Substitutions in a 94-residue minibinder against an insect LAMTOR4 protein

The target is late endosomal/lysosomal adaptor and MAPK and MTOR activator 4 from Chironomini, possibly one domain of it.

Target sequence: MNIFNAISSNLLGHLVVTSDGAVLASSGDLENDEKTSDILYKLINIASSLDPSVFQKNSLQRLTIAYDDFCYVVCFSNRKFYIAKKKILK
Starting binder, the first parent: DEEEDEEEDFDEYIEKQLKNKKKGDARSFFTFLFKNKKKKKFTIVNIEYDPKTGEISAPKVYEDNDDDEKPVKLSKKDEKKLDKLFKLMEIIEN

A model of the two together, with the target as the first chain:
């Protein structure tokens, strides 16, 4: 499933990062933002390193990081992180 | 095919959590979607963080088609990872 197609409304930006940390694509709020992409990469790797025995040895498929007014949605596919920044409308 | 249904359930869960946040509630959350290869089921895990107190909630687990959330106790190693994770979240929020 392509997260960018399914929930493209309210999209503020996107980012595609390899498992090695290289930025393959960026747009919108995330375009050329090396500080944010670096921190997101670190954050995603920490989240992926949580002990799966606590979570019954399941494979991680998606991750949402939600703030007050926006969130990041992460999809994992083919050794890449597909990240969408989305506005939250209340 | 079955993966699409799991992702739709996850998206519904996320939208419900976002709609339930009140204006001015600065708490953030971190939500995982796990797929259980052996049982062909999914699990959603939600963790909340309150930046005012620095408090991290016990993880709550929601399983396929079950409305009941169950708290899960984390190891100290995983608690340290969550502390680091939420500190990084604070940095990129600004």
């Amino acid at each position: 499933m392509n997260i960018f197609n399914a929930i493209s409304s309210n999209l503020l930006g996107h980012l595609v990062v390899t498992s090695d940390g290289a930025v393959l694509a960026s747009s919108g709020d995330l375009e050329n933002d090396e500080k944010t992409s670096d921190i997101l990469y670190k954050l995603i790797n920490i989240a992926s390193s949580l002990d799966p025995s606590v979570f019954q040895k399941n494979s991680l498929q998606r991750l949402t990081i939600a703030y007050d007014d926006f969130c990041y949605v992460v999809c994992f596919s083919n050794r890449k992180f597909y990240i969408a920044k989305k506005k939250i409308l209340k | 095919d079955e993966e699409e249904d799991e992702e739709e359930d996850f998206d519904e869960y996320i939208e419900k959590q976002l709609k339930n946040k009140k204006k001015g509630d600065a708490r953030s959350f971190f939500t995982f979607l796990f797929k259980n290869k052996k049982k062909k089921k999914f699990t959603i895990v939600n963790i909340e963080y309150d930046p005012k107190t620095g408090e991290i909630s016990a993880p709550k687990v929601y399983e396929d088609n079950d409305d009941d959330e169950k708290p899960v106790k984390l190891s100290k190693k995983d608690e340290k990872k969550l502390d680091k994770l939420f500190k990084l979240m604070e940095i990129i929020e600004n």

Structures and outcomes here are computed, not measured: each change in binding is read from how a structure prediction model scored that variant's interface.

The first candidate carried Phe29→Leu, Phe30→Tyr and Phe32→Ile, and it ranked lower than the parent. Phe29 and Phe30 sit in the loop before the binder's first strand, and Phe32 is in that strand. Phe29 had paired backbone to backbone with the target's Ala66, and Leu29 kept only a faint touch there. Tyr30 left the target's Leu43, Ala47, Leu63 and Ile65 for Tyr67, while Ile32 kept only Leu63 out of a greasy group that had included Ala47, Leu50 and Leu60. The binder also shifted. Lost nonpolar contact probably contributed, but the three changes can't be separated.

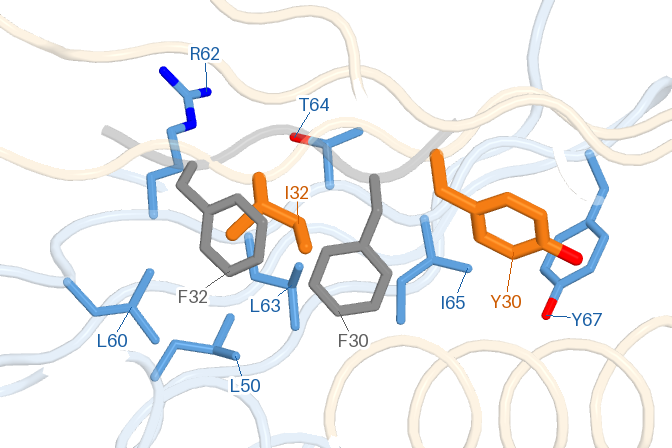
Close-up of Phe30→Tyr and Phe32→Ile, with old side chains in gray, new ones in orange and the target's Leu50, Leu60, Arg62, Leu63, Thr64, Ile65 and Tyr67 in blue. The close-ups each come from a single predicted structure, whose polar contacts are dashed; the description keeps to bonds found in a majority of the models.

Next came Thr43→Ser in the second strand with Leu85→Met in the second helix. This candidate was superior by the score and became the parent. Met85 stayed against the target's Leu43, Ile46 and Ala47, just as Leu85 had, while Ser43 lost a passing touch on the target's Asn58. Methionine is also nonpolar, which may be why it suits that patch. Which substitution helped is not known.

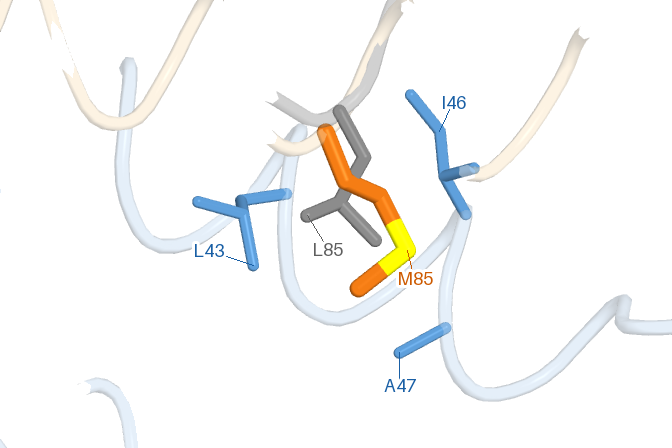
Close-up of Leu85→Met beside the target's Leu43, Ile46 and Ala47.

Glu4→Val and Lys37→Gln were then tried together, and the score was about level with the parent, which stayed in place. Glu4, in a loop near the start of the binder, had no steady target contact before or after. Lys37, toward the end of the first strand, had only brushed the target's Lys57, and Gln37 lost even that. With so little contact at stake, a flat result is unsurprising.

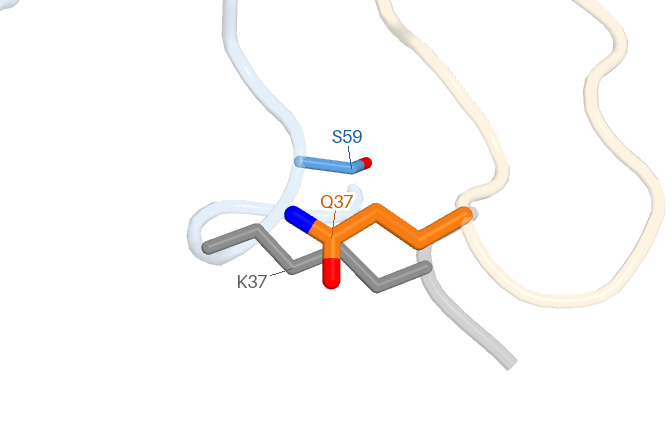
Close-up of Lys37→Gln, with the target's Ser59 drawn.

The following candidate paired Phe30→His with Ile92→Thr, the latter near the end of the second helix. It was inferior by the score, so the parent was kept. His30 traded firm contact with the target's Leu43, Leu63 and Ile65 for a light touch on Leu63 and Thr64. Thr92 held on to the target's Ile39 and gained a hydrogen bond to Tyr67, but let go of Leu40 and Tyr72. Threonine is smaller and more polar than isoleucine, which may suit this greasy patch less well, though the pair leaves the blame shared.

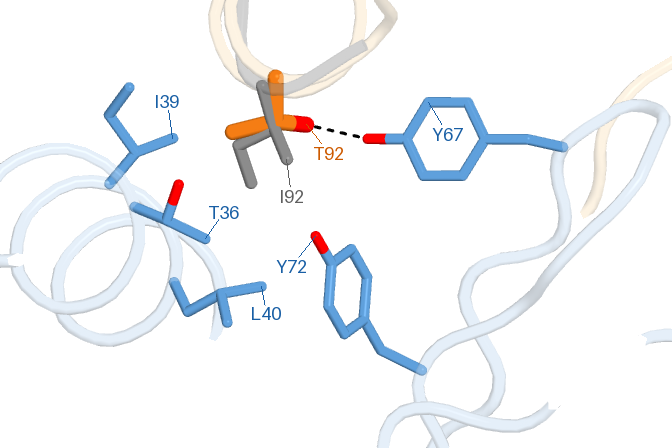
Close-up of Ile92→Thr beside the target's Thr36, Ile39, Leu40, Tyr67 and Tyr72.

Glu7→Ile, in the first helix, was made alone and ranked about the same as the parent, which remained. Glu7 had rested on the target's Arg62, and Ile7 only grazed it. Elsewhere, the binder's Ser43 and Glu63 each gained a hydrogen bond to the target's Gln56, which may have offset the loss.

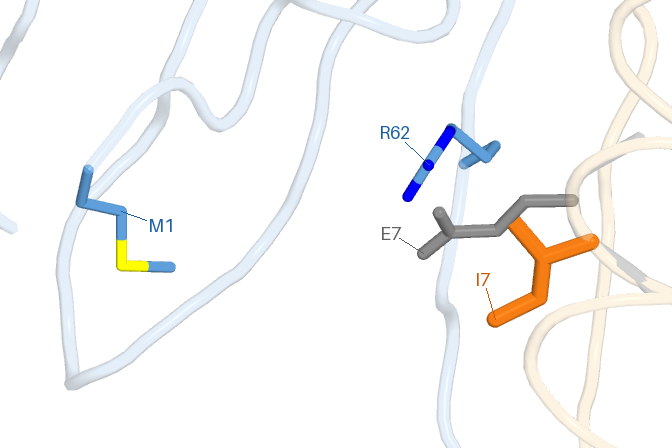
Close-up of Glu7→Ile, with the target's Met1 and Arg62 drawn.

Another candidate combined Phe10→Tyr in the first helix with Lys35→Leu and Asn36→Phe in the first strand. It ranked higher and became the new parent. The binder moved: residue 35's backbone pairing passed from the target's Ser59 to Gln61 and Arg62. Asn36 had hydrogen bonded to the target's Asn58, whereas Phe36 settled among Phe55, Gln56, Ser59 and Leu60. Tyr10 stayed against Arg62. A large aromatic side chain plausibly suits the greasy surface of Phe55 and Leu60, but the three substitutions arrived together, so none can claim the gain.

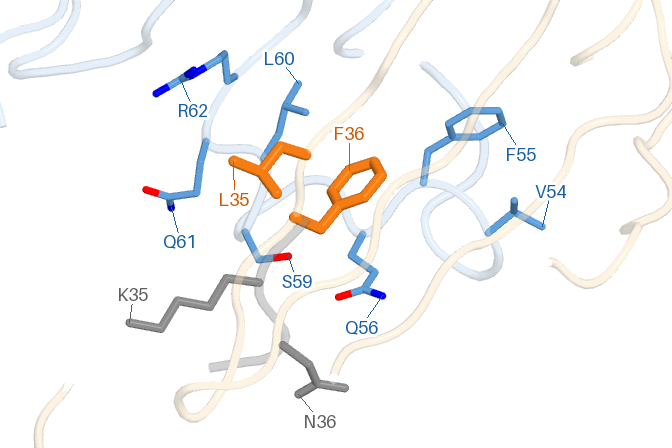
Close-up of Lys35→Leu and Asn36→Phe, the old binder laid onto the new pose, with the target's Val54, Phe55, Gln56, Ser59, Leu60, Gln61 and Arg62 drawn.

Leu82→Ser, in the second helix, was a single substitution and ranked far lower, leaving the parent unchanged. Leu82 had pressed against the target's Leu50. With Ser82, the model no longer placed the binder with any assurance, so there are no new contacts to read. A small polar side chain is probably a poor partner for a leucine.

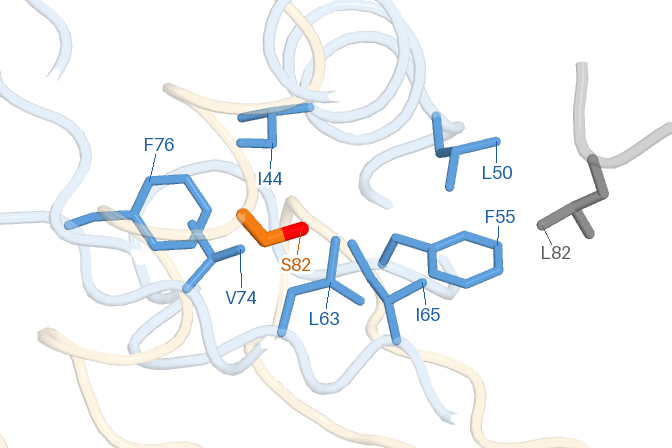
Close-up of Leu82→Ser, the variant laid onto the earlier design's pose, with the target's Ile44, Leu50, Phe55, Leu63, Ile65, Val74 and Phe76 drawn.

Phe34→Arg, in the middle of the first strand, was also tested alone. By the score it was far inferior, and the parent stood. Phe34 had been surrounded by the target's Leu50, Phe55, Leu60 and Leu63, and with Arg34 the predicted placement became unreliable. The likely reason is that a positive charge is badly suited to such a greasy pocket.

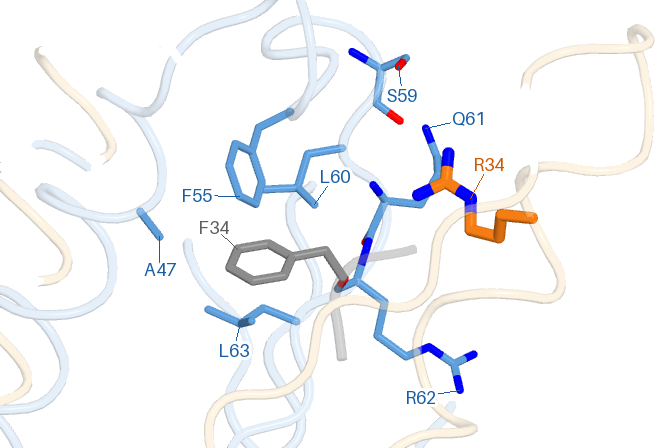
Close-up of Phe34→Arg, the variant laid onto the earlier design's pose, with the target's Ala47, Phe55, Ser59, Leu60, Gln61, Arg62 and Leu63 drawn.

Thr31→Val, Ser43→His and Lys81→Ser were made together, and the result ranked below the parent, which was retained. Val31, in the first strand, kept its backbone pairing with the target's Ala66. His43 lost the hydrogen bond that Ser43 had made to Gln56. In the second helix, Lys81 had hydrogen bonded to the target's Ser49 and lain along Ile46 and Leu50, while Ser81 only skimmed those last two. Serine is probably too short to replace lysine there, though the group doesn't prove it.

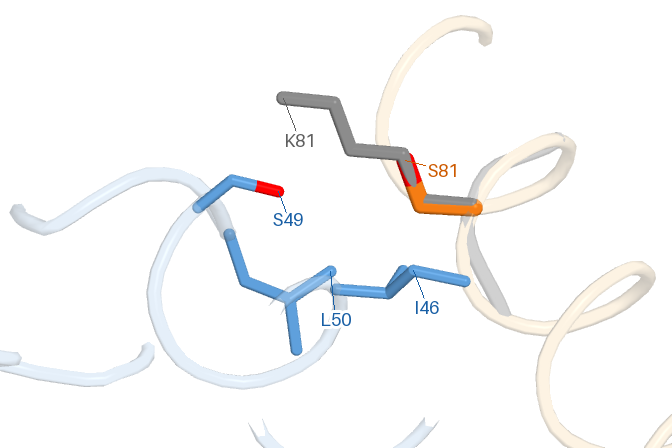
Close-up of Lys81→Ser beside the target's Ile46, Ser49 and Leu50.

Lys37→Leu, Ser43→Glu and Val72→Asp formed the next candidate, which was far inferior by the score; the parent was unchanged. In this parent, Lys37 paired its backbone with the target's Ser59 and lay on Gln61, Ser43 hydrogen bonded to Gln56, and Val72, in a loop, sat against Val54. The variant had no dependable predicted placement. A negative charge facing Val54 may have hurt, but any of the three could be responsible.

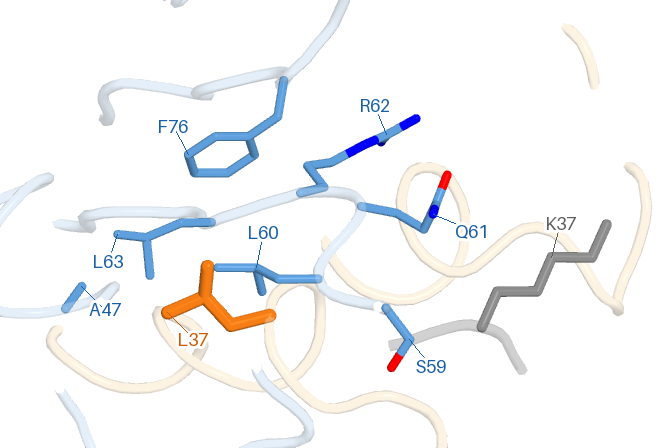
Close-up of Lys37→Leu, the variant laid onto the earlier design's pose, with the target's Ala47, Ser59, Leu60, Gln61, Arg62, Leu63 and Phe76 drawn.

Then came Tyr10→Trp, Phe30→Val and Ile47→Met, a set that ranked far below the parent and was dropped. Trp10 lost the contact Tyr10 had with the target's Arg62. Val30 still met Tyr67, and Met47, in the second strand, still met Phe55. The binder's Lys21 and Met89 even picked up contacts, so the contacts do not explain so large a fall.

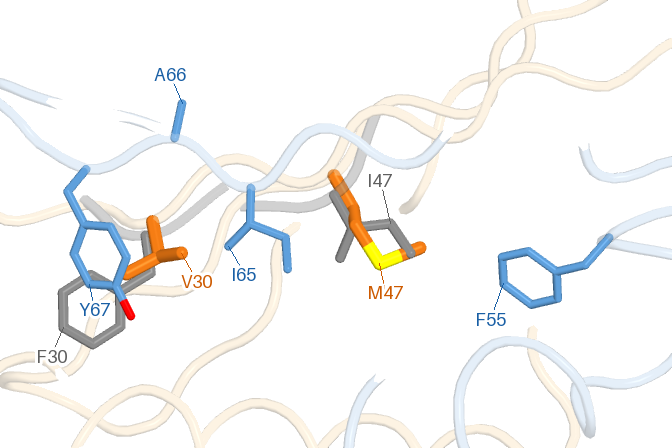
Close-up of Phe30→Val and Ile47→Met, with the target's Phe55, Ile65, Ala66 and Tyr67 drawn.

Leu33→Gln in the first strand and Leu88→Val in the second helix were tried as a pair. The candidate ranked lower, and the parent stayed. Gln33 kept its backbone pairing with the target's Thr64 but not the side-chain packing. Val88 still reached Ile39 but lost Lys42 and Leu43, and the binder's Lys22 lost its salt bridge to the target's Asp69. Valine's smaller size may explain the contacts lost at 88; how much each change cost is unclear.

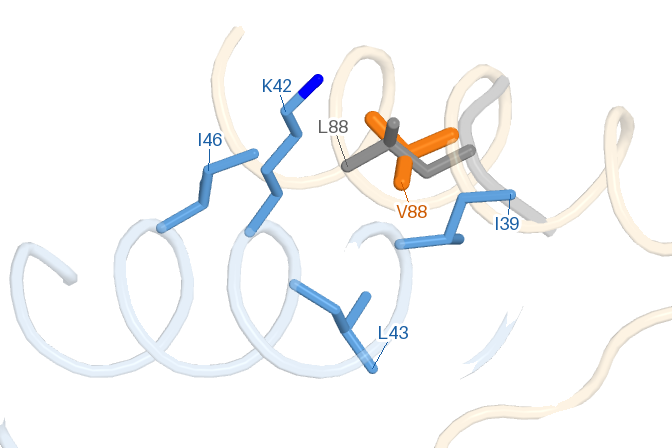
Close-up of Leu88→Val beside the target's Ile39, Lys42, Leu43 and Ile46.

Asp11→Tyr, in the first helix, was joined with Lys37→Val. By the score this was far inferior to the parent, which was kept. Asp11 had formed a salt bridge with the target's Arg62, and Lys37 had the same contacts with Ser59 and Gln61 as before. The model gave no trustworthy placement for the variant. Tyrosine lacks the negative charge that Arg62 had been paired with, a plausible cost, but the change at 37 may matter as much.

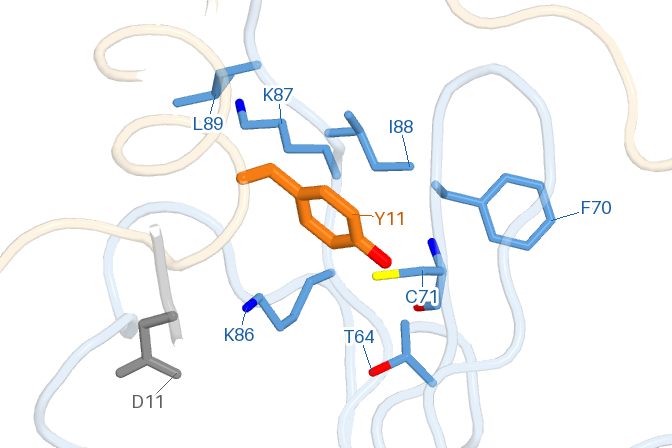
Close-up of Asp11→Tyr, the variant laid onto the earlier design's pose, with the target's Thr64, Phe70, Cys71, Lys86, Lys87, Ile88 and Leu89 drawn.

Phe30→Thr was tested alone. It was superior by the score and took over as the parent. Phe30 had been resting on the target's Tyr67, and Thr30 made only slight contact with Ala66. The binder's Lys21 moved onto Ala66, while its Phe32 let go of Leu43 and Leu63. Since the shift in pose, residue 30 had little target surface to cover, so a small, polar side chain may simply fit better there than a large aromatic one.

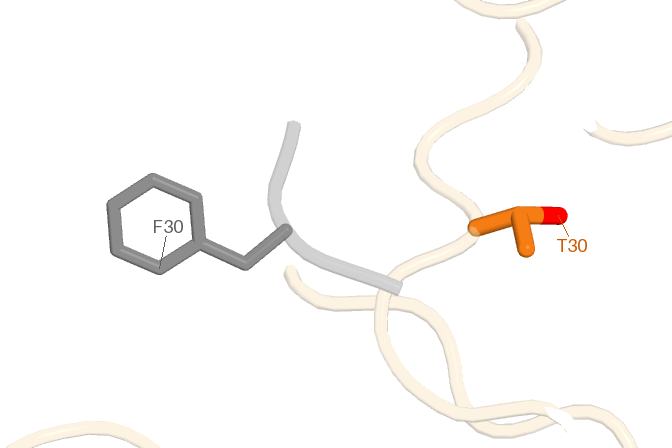
Close-up of Phe30→Thr, the old binder laid onto the new pose, with no target residue close enough to be drawn.

Leu33→Phe, Lys37→Ser and Glu93→Leu went in together, and the candidate ranked far lower, so the parent held. Phe33 kept both the pairing and the packing with the target's Thr64. Ser37 kept its backbone pairing with Ser59 and hydrogen bonded to Gln61. Leu93, near the end of the second helix, stayed on Tyr67 and added Phe70. The binder's Leu18 and Lys21 lost contacts with Thr64 and Ala66, but that hardly accounts for the size of the drop.

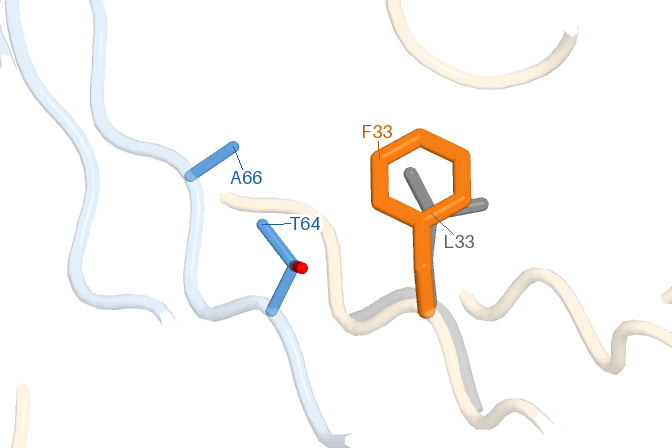
Close-up of Leu33→Phe, with the target's Thr64 and Ala66 drawn.

Glu3→Lys, Glu7→Ile and Asp25→Asn followed, again far inferior by the score, and the parent was not replaced. None of the three original residues had a steady target contact, and only Ile7 gained one, a light touch on Arg62. Contacts made by the binder's Leu18, Lys21 and Ser43 disappeared. All three substitutions remove negative charge, which may matter near a target rich in lysine, but the contacts don't settle it.

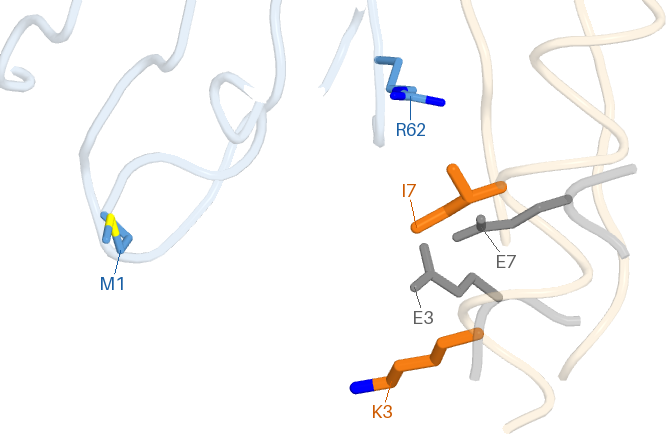
Close-up of Glu7→Ile and Glu3→Lys, with the target's Met1 and Arg62 drawn.

Arg27→Pro and Lys39→Gly, both in binder loops, were combined next. The candidate ranked lower than the parent, which stayed. Neither position touched the target before or after. The binder's Phe32 returned to the target's Leu43 and Leu63, and the backbone of its Ile91 gained a hydrogen bond to Lys35. The contacts give no reason for the decline.

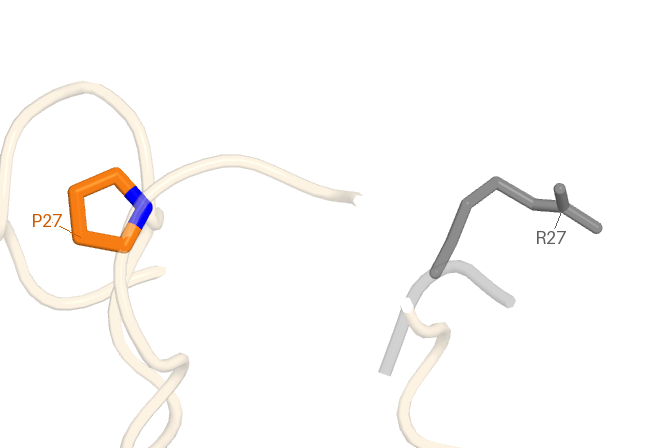
Close-up of Arg27→Pro, the old binder laid onto the new pose, with no target residue close enough to be drawn.

Lys22→Ser, Val45→Tyr and Ile91→Lys made up another candidate, and it was far inferior by the score; the parent remained. Ser22, in the first helix, sat closer against the target's Lys90 than Lys22 had. Tyr45, in the second strand, kept Val45's contact with Phe55. Lys91, in the second helix, only brushed Ile39, which Ile91 had covered, and came near Lys35. A positive charge beside a lysine and an isoleucine is a likely weakness, though not an isolated one.

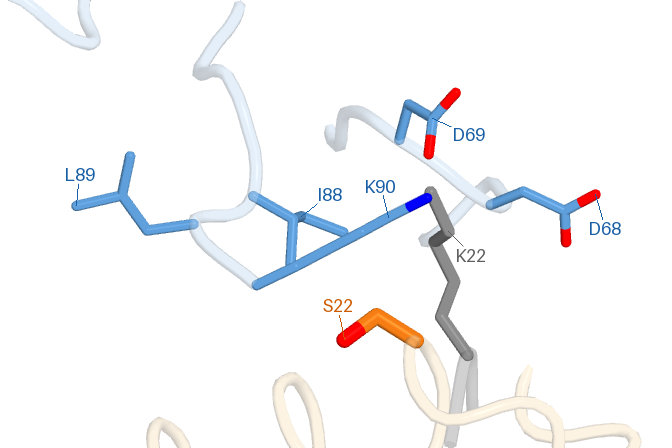
Close-up of Lys22→Ser, with the target's Asp68, Asp69, Ile88, Leu89 and Lys90 drawn.

Lys37→Ser was then made on its own, and it ranked far lower than the parent. Ser37 kept both the backbone pairing with the target's Ser59 and the contact with Gln61. The binder's Glu7 even gained a salt bridge to Arg62, while Lys21, Phe36 and Ser43 lost contacts with Ala66 and Gln56. Those small losses don't explain the size of the fall, but this time the substitution at 37 is clearly responsible for it.

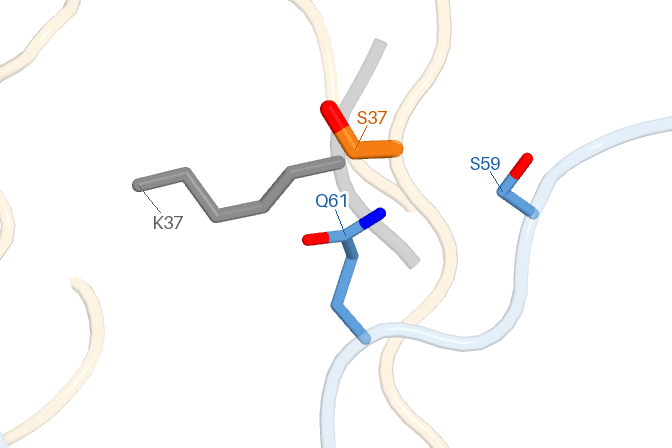
Close-up of Lys37→Ser beside the target's Ser59 and Gln61.

The best design overall was therefore the parent carrying Thr30. It differs from the start by Phe10→Tyr, Phe30→Thr, Lys35→Leu, Asn36→Phe, Thr43→Ser and Leu85→Met, and it ranked far higher than the start.

Final binder: DEEEDEEEDYDEYIEKQLKNKKKGDARSFTTFLFLFKKKKKFSIVNIEYDPKTGEISAPKVYEDNDDDEKPVKLSKKDEKKLDKMFKLMEIIEN

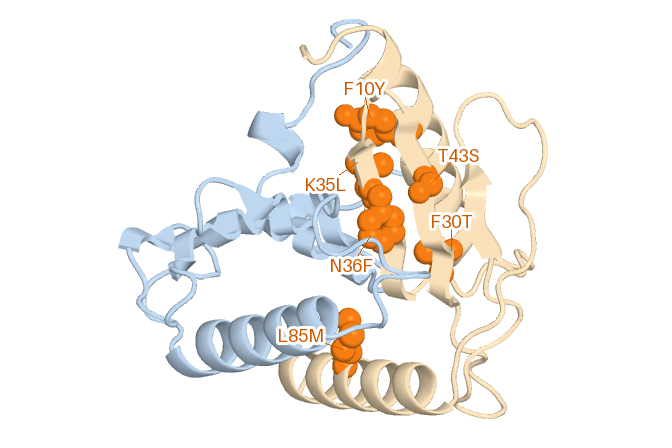
The whole final complex, with the target in pale blue, the binder in pale orange and the side chains that differ from the start as orange spheres.

For this target, the predictions favor a binder with two main contact surfaces. One is its second helix, where Leu82, Met85, Leu88 and Ile92 offer nonpolar side chains to the target's Ile39, Leu43, Ile46, Ala47 and Leu50. Position 82 should stay greasy, since serine alone was heavily penalized. Lys81 adds hydrogen bonds to Ser49 and is probably worth keeping. The other is the first strand, whose backbone pairs with the target between Ser59 and Ala66. There, Phe34 fills a greasy pocket that should not receive a charge, and Phe36 looks well suited to Phe55 and Leu60, though it was never tested alone. Lys37 is best left as lysine in the final pose, even though the contacts don't say why. Asp11 opposite Arg62 is a sensible charge pair to preserve, with less certainty. Position 30 favors threonine over phenylalanine in this pose. Finally, residues with no target contact are not automatically free to change: the sets altering positions 3, 7 and 25, or 27 and 39, both ranked lower.